How does an antibody grip a surface that is partly oily and partly acidic? This site on glycine dehydrogenase from Enterobacterales sets helical leucines and valines beside a stretch rich in carboxylates, which are costly to pull out of water.

The target sequence: MNNSAVQKPVSDAEIDALAEQVKKQIDQLFAAEAIHANAVQQQMLASHVRAMALRSLTGEPLPEVEAELFEDISPESMRLAQQVVDLFGNLPREETWLLSVHFEVAKSN

The starting antibody Fv: VH: QVQLVQSGAEVKKPGASVKVSCKASGYTFLVAKINWVRQAPGQGLEWMGWISPLNDRTDYAQKVQGRVTMTADTSTSTAYMDLRSLRSDDTAVYYCARRDLLQPDTPFAVWGQGTTVTVSS VL: DIVMTQTPLSLSVTPGQPASISCKSSQSLNKGSSFIPLYWYLQKPGQPPQLLIYEVSNRFSGVPDRFSGSGSGTDFTLKISRVEAEDVGIYYCMQDRQRPYTFGQGTKVEIK

Co-folded model of the target and the binder:
């Protein structure tokens, strides 16, 4: 049994609670920034935040990605995404890059 | 059921222009860049560039720089590739391919069916 | 530009026999991490290319386990453990380490 498998089981309830907490913070952030995500974008964002919560609580790794793919994301969306990723306290900067896509798409409405 | 559906075959004379469309469906158009790749008869694949529907930013391969314009219309979820000053060696099948920024490890997992452009005098 | 060189350019294979395709890049595809942006595509006759292998060795959804990829740096290999009639087509390696994204010349695989 490897050390990543010795961690205590993480329940769906714990993952959902963290995801809901962070999503609530995103909703407040979007309101303050006049960002209006549509229903499909909200569903995709909620699903992504749940995956971030899972990775934060379990240590499951994010697949590696290259910053070049995200060069077109505005500095504003990147900064907002970083604020949210920082709420988890233990996620790598690549999480900011992926989350920023959701913010940029919503901002473009 | 993500799909890219391209416009039909074109026959052009040297010096003309061609505009190929790529209609996207089954996903949020803005989350992906649309790449264009061409294939001359009996030849390999050549990347031509991409368009980002988010901000209309483009990047073109040097070989076609100055002759190509790639655009996106978010209201119709359609990308376009306009190639000008056509030459006989532009005869090829032109493909659009999706680069989903939310699935960055699988580039070009979805392709259009291809559009044959024939340039003959 | 990163030049991708495939060998051989053509293979004629008896059904059920293995095939091996080499792809060499003009510079290392390793990119500051364990991530190696090297991909394999199959273009069956009359079809657009389809993704087979991503990031050197991972099979894309629906790709049979007779396909395997390996390599690092500049040297990469696609293997088909037992070639079947449906595997006929042209195989391309591709890199997206840097723009322009480039493909190998292709390796045509056919049944003899």
């Amino acid at each position: 049994m490897n050390n990543s498998a010795v961690q205590k089981p993480v329940s769906d309830a714990e993952i959902d609670a963290l995801a809901e907490q962070v999503k609530k913070q995103i909703d407040q952030l979007f309101a303050a920034e006049a960002i209006h995500a549509n229903a499909v974008q909200q569903q995709m964002l909620a699903s992504h935040v749940r995956a971030m919560a899972l990775r934060s609580l379990t240590g499951e790794p994010l697949p590696e990605v290259e910053a070049e793919l995200f060069e077109d994301i505005s500095p504003e969306s990147m900064r907002l995404a970083q604020q949210v990723v920082d709420l988890f306290g233990n996620l790598p900067r690549e999480e900011t890059w992926l989350l920023s896509v959701h913010f940029e798409v919503a901002k473009s409405n | 059921q993500v799909q890219l559906v391209q416009s039909g075959a074109e026959v052009k004379k040297p010096g003309a222009s061609v505009k190929v469309s790529c209609k996207a469906s089954g996903y949020t158009f803005l989350v992906a860049k649309i790449n264009w790749v061409r294939q001359a008869p009996g030849q390999g694949l050549e990347w031509m560039g991409w368009i980002s529907p988010l901000n209309d930013r483009t990047d073109y391969a040097q070989k076609v720089q100055g002759r190509v314009t790639m655009t996106a219309d978010t209201s119709t979820s359609t990308a376009y590739m306009d190639l000008r000053s056509l030459r006989s060696d532009d005869t090829a099948v032109y493909y659009c391919a999706r680069r989903d920024l939310l699935q960055p490890d699988t580039p070009f997992a979805v392709w259009g069916q291809g559009t044959t452009v024939t340039v003959s005098s | 530009d990163i030049v991708m060189t495939q060998t051989p350019l053509s293979l004629s294979v008896t059904p059920g026999q293995p095939a091996s395709i080499s792809c060499k890049s003009s510079q290392s595809l390793n990119k500051g991490s364990s991530f190696i942006p090297l991909y394999w595509y199959l273009q069956k006759p009359g079809q657009p290319p389809q993704l087979l292998i991503y990031e050197v060795s991972n099979r894309f959804s629906g790709v049979p386990d007779r396909f395997s990829g390996s390599g690092s740096g500049t040297d990469f290999t696609l293997k088909i453990s037992r070639v079947e009639a449906e595997d006929v087509g042209i195989y391309y390696c591709m890199q997206d380490r840097q723009r322009p994204y480039t493909f190998g010349q292709g390796t045509k695989v056919e049944i003899k």

All structures and binding outcomes here are computed predictions, with nothing measured. HC and LC mark the antibody's heavy and light chains, each numbered sequentially, and every trial modifies the best design so far, the incumbent.

What does HC Leu101Tyr do in CDR-H3, where the leucine rests on target Leu69 and Val101? The predicted effect is positive, and the variant becomes the incumbent. Tyrosine keeps both contacts, reaches target Phe70, Asp72 and Ile73, and hydrogen-bonds to Asp72. A ring with a polar tip probably suits this border between oily and acidic surface.

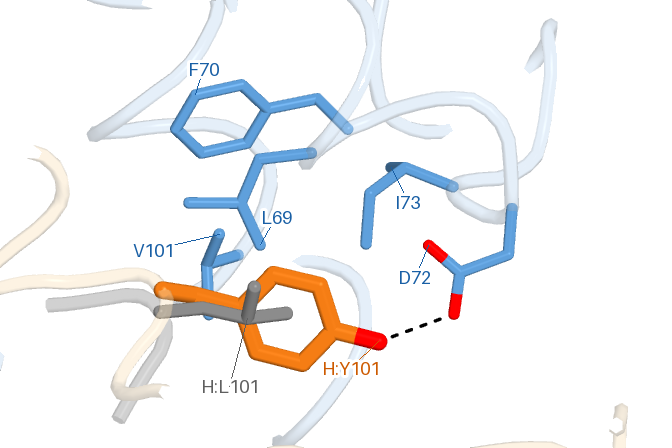
HC Leu101Tyr, with the old side chain gray, the new one orange, and target Leu69, Phe70, Asp72, Ile73 and Val101 blue. Only one of the repeated predictions is pictured each time, with dashes for its possible hydrogen bonds; the text follows the consensus of the predictions, so the two can differ.

How about HC Tyr101Phe/Leu102Met, changing that tyrosine and the leucine lying against target Val101 and His102? The pair ranks far worse and yields no reliable bound structure. Phenylalanine lacks the hydroxyl for bonding to target Asp72, and methionine is more flexible than leucine; either could be responsible.

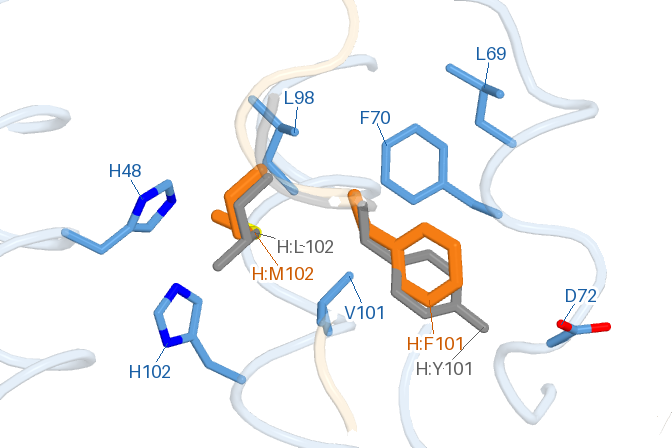
HC Tyr101Phe/Leu102Met near target Leu69, Phe70, Asp72, Val101 and His102.

In CDR-H2, what follows from HC Asn55Thr, given that the asparagine hydrogen-bonds to the backbone and side chain of target Asp72? It ranks better and is carried forward. Threonine gives up the backbone bond, keeps the other and meets target Ile73, perhaps because its methyl group suits that nonpolar neighbor.

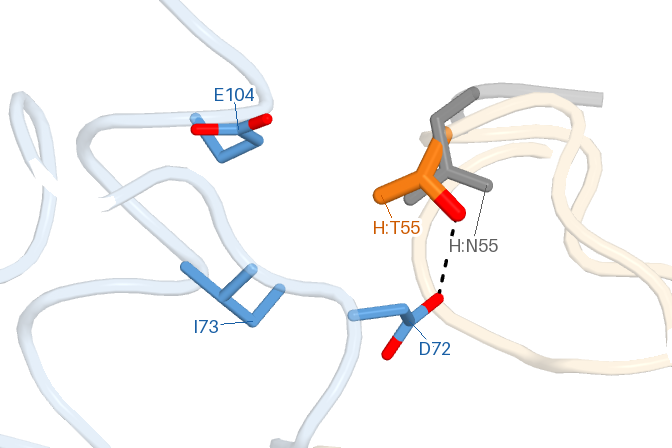
HC Asn55Thr with target Asp72, Ile73 and Glu104.

HC Ser52 also hydrogen-bonds to target Asp72, so how does HC Ser52Glu fare? The predicted effect is strongly negative, and the complex cannot be modelled with confidence. The likely cause is a longer, negatively charged side chain crowding a carboxylate.

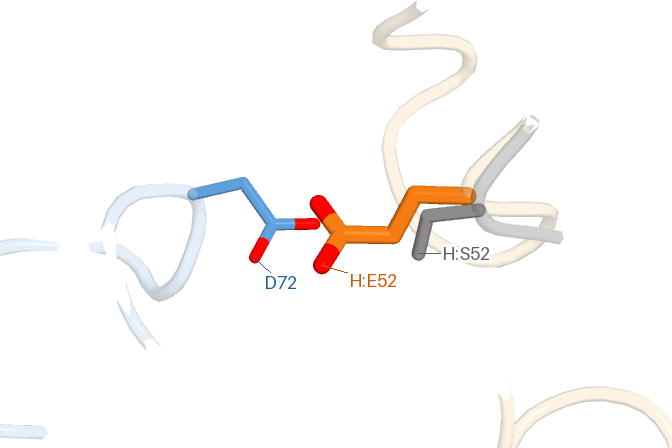
HC Ser52Glu overlaid on the incumbent's pose beside target Asp72.

What happens with LC Ser34Thr in CDR-L1, where the serine hydrogen-bonds to target Glu64? The ranking is essentially unchanged, so serine stays. Threonine only grazes Glu64, suggesting that this particular bond contributes little.

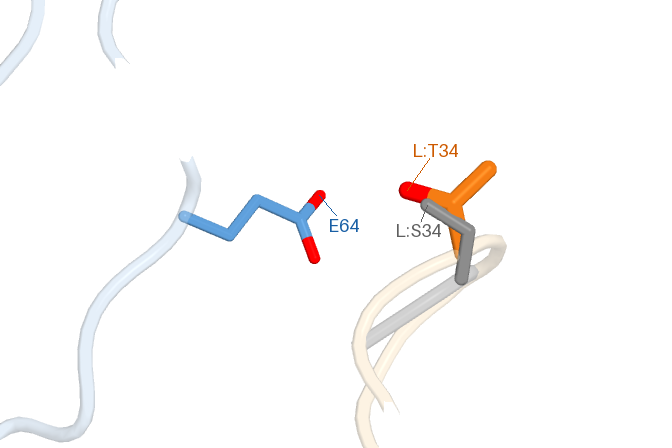
LC Ser34Thr beside target Glu64.

Where does HC Arg57Lys/Pro104Met land, replacing an arginine against target Asp72 and a CDR-H3 proline against target Val65 and Leu98? It ranks far worse. The new residues keep those partners and methionine adds target Phe70, so the contacts do not explain the drop. Proline may hold the loop in shape, though this trial cannot separate the edits.

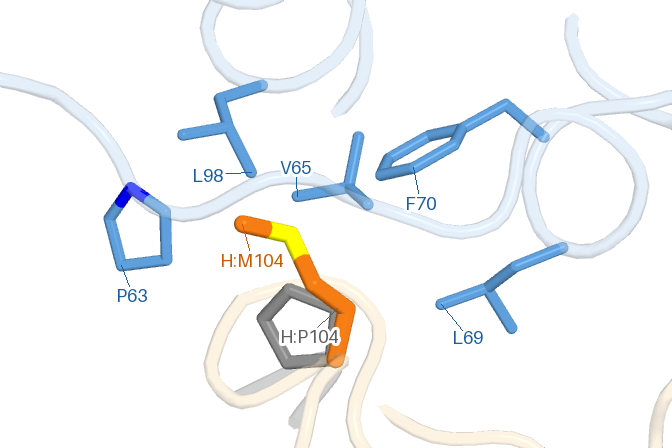
HC Pro104Met among target Pro63, Val65, Leu69, Phe70 and Leu98.

What comes of LC Arg99Ser, at a CDR-L3 arginine that forms salt bridges with target Glu68 and Glu71? The predicted effect is negative. Serine makes no lasting contact, presumably lacking both the reach and the charge to engage those acids.

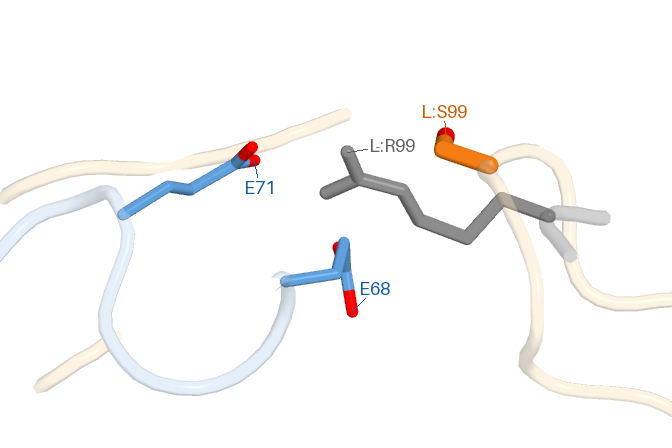
LC Arg99Ser with target Glu68 and Glu71.

And HC Asp100Ser/Leu102Gly, where the aspartate brushes target Leu69 and the leucine covers target Val101 and His102? This variant ranks far worse, with no dependable placement on the target. Glycine removes a hydrophobic side chain and may loosen CDR-H3, but the aspartate could also have a structural role.

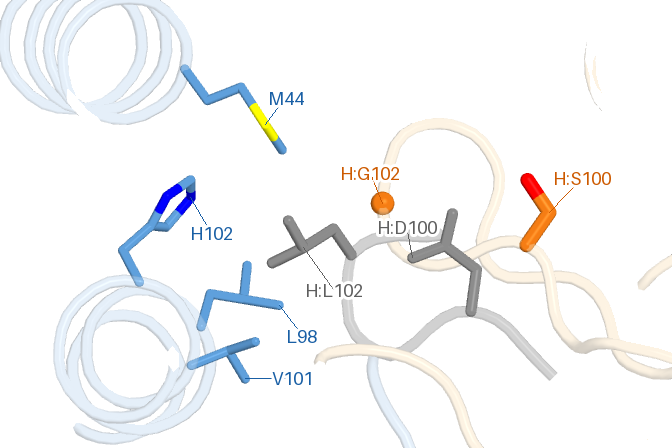
HC Asp100Ser/Leu102Gly overlaid on the incumbent's pose, with target Met44, Leu98, Val101 and His102.

HC Leu54 lies against target Glu104 and Val105, while HC Asp105 skims target Pro63 and Glu64. What does HC Leu54Ile/Asp105Arg bring? It ranks better, and both edits join the incumbent. Isoleucine keeps the same partners, arginine settles on Pro63, and HC Tyr27 gains contact with target Val40, Gln41 and Met44. Trading negative for positive charge near an acidic loop plausibly helps, although neither edit is tested alone.

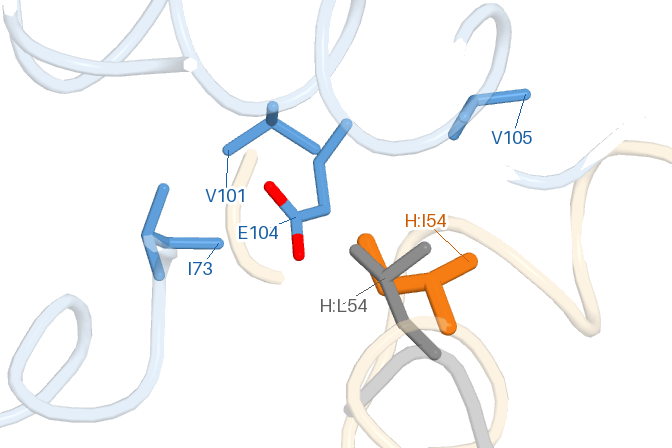
HC Leu54Ile with target Ile73, Val101, Glu104 and Val105.

How does the design respond to HC Arg99Ser, where the CDR-H3 arginine pairs with target Glu68 and leans on Leu69? The predicted effect is large and negative. Serine finds no steady partner, HC Lys33 and HC Tyr101 lose target Leu69, and LC Tyr101 loses its bond to Glu68, although LC Lys31 picks up that acid. The arginine appears to organize its neighbors as well as supply charge.

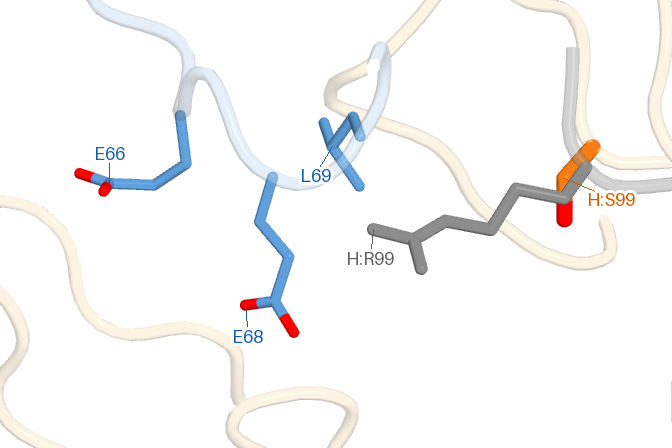
HC Arg99Ser with target Glu66, Glu68 and Leu69.

What of HC Val31Ser/LC Ser34Gly, altering a CDR-H1 valine on target Val101 and the serine bonded to target Glu64? Together they rank far worse. Neither replacement holds a contact, and HC Tyr27 lets go of target Val40, Gln41 and His102. Since threonine is tolerated at LC position 34, the missing valine is a reasonable suspect, but glycine could also unsettle CDR-L1.

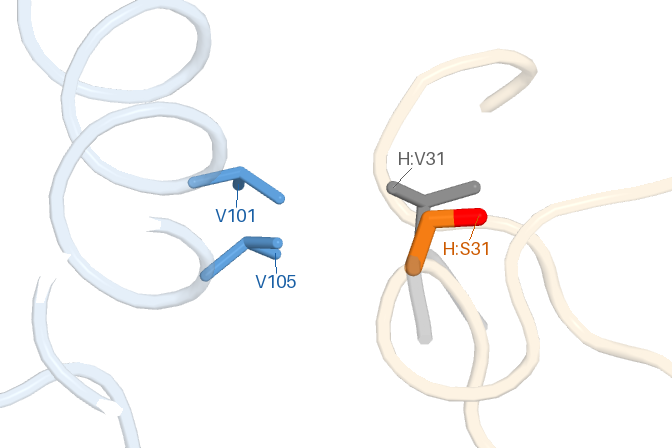
HC Val31Ser with target Val101 and Val105.

HC Lys33 forms a salt bridge with target Asp72 and bonds to the backbone of Leu69; HC Thr55 bonds to Asp72 and touches target Ile73 and Glu104. What is the effect of HC Lys33His/Thr55Glu? The prediction is strongly negative, and no trustworthy complex emerges. Removing a positive charge while adding a negative one probably makes these loops inhospitable to Asp72, though each edit's share is unknown.

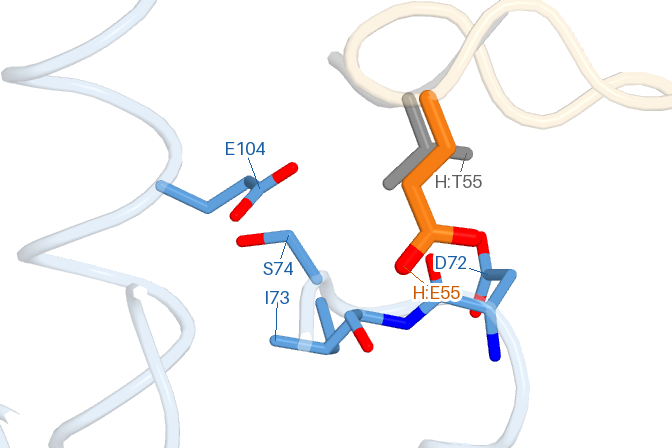
HC Thr55Glu overlaid on the incumbent's pose, with target Asp72, Ile73, Ser74 and Glu104.

How does LC Phe35Leu/Asp96Thr compare, when the phenylalanine rests on target Glu66 and the CDR-L3 aspartate has no stable target partner? The pair ranks better and becomes the incumbent. Leucine lies along target Glu64, Val65 and Glu66, and the backbone at LC positions 33 to 35 hydrogen-bonds to Glu64. Threonine bonds to Glu66, which also gains a salt bridge from HC Arg99. Less bulk and less negative charge may together let the acidic loop sit closer.

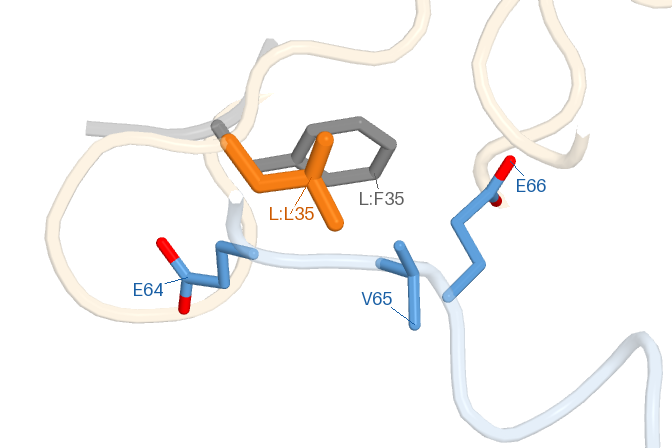
LC Phe35Leu with target Glu64, Val65 and Glu66.

What results from HC Arg57Lys/LC Lys31Glu, with the arginine against target Asp72 and the original lysine paired with target Glu66? The predicted effect is about neutral, and the incumbent stands. HC Lys57 still touches Asp72, while LC Glu31 puts like charges close together, perhaps tolerably because water screens them. The result also makes HC Pro104Met the likelier cause of the earlier drop involving HC Arg57Lys.

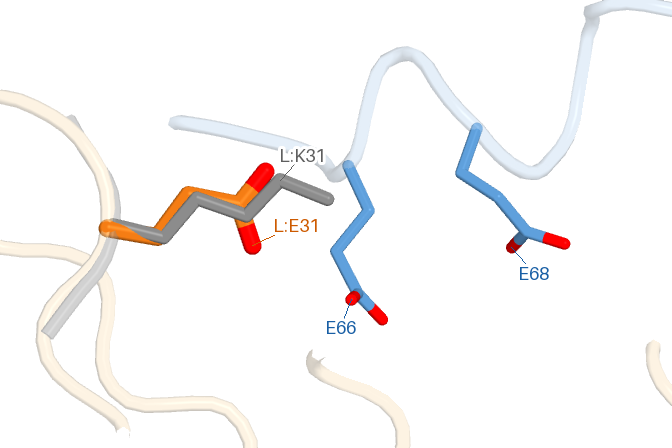
LC Lys31Glu with target Glu66 and Glu68.

Where does LC Ser33Glu rank, given that the serine bonds to target Glu64 through both backbone and side chain? It comes out roughly level and is not adopted. Glutamate keeps only the backbone bond, which suggests the hydroxyl is dispensable.

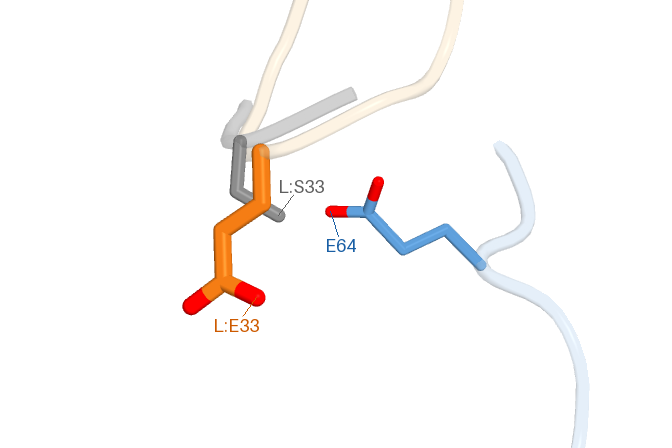
LC Ser33Glu beside target Glu64.

The best design of the series carries HC Leu54Ile/Asn55Thr/Leu101Tyr/Asp105Arg and LC Phe35Leu/Asp96Thr. It ranks far better than the start, and its interface is predicted with confidence.

Its sequence: VH: QVQLVQSGAEVKKPGASVKVSCKASGYTFLVAKINWVRQAPGQGLEWMGWISPITDRTDYAQKVQGRVTMTADTSTSTAYMDLRSLRSDDTAVYYCARRDYLQPRTPFAVWGQGTTVTVSS VL: DIVMTQTPLSLSVTPGQPASISCKSSQSLNKGSSLIPLYWYLQKPGQPPQLLIYEVSNRFSGVPDRFSGSGSGTDFTLKISRVEAEDVGIYYCMQTRQRPYTFGQGTKVEIK

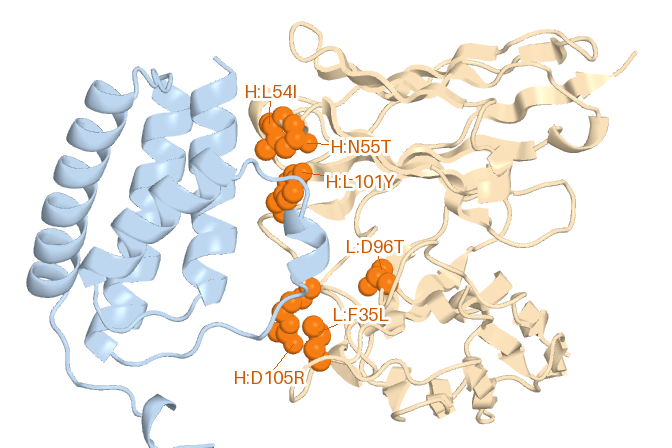
The whole final complex, with the target pale blue, the binder pale orange and side chains that differ from the start as orange spheres.

The predictions favor a binder that surrounds target Asp72 with complementary partners: tyrosine at HC 101, lysine at HC 33, and small hydroxyl side chains at HC 52 and 55. They also favor long, positive side chains for target Glu66, Glu68 and Glu71, supplied by arginine at position 99 of both chains, with the HC one mattering more.

Over the nonpolar patches, the preferred design uses HC Tyr27, Val31, Ile54, Leu102 and Pro104. Along the acidic loop, it uses HC Arg105, LC Leu35 and LC Thr96. Support for these choices comes from contacts and paired edits, so their individual weights are uncertain. Target Glu64 is held partly by the CDR-L1 backbone, and the side chains at LC 31, 33 and 34 appear to allow some variation.

The predictions argue against placing acids beside target Asp72, shortening either Arg99 to serine, stripping hydrophobic cover from target Val101, and probably replacing the CDR-H3 proline. Negative charge seems tolerable at LC 31 and 33, but near Asp72 it is expected to weaken binding.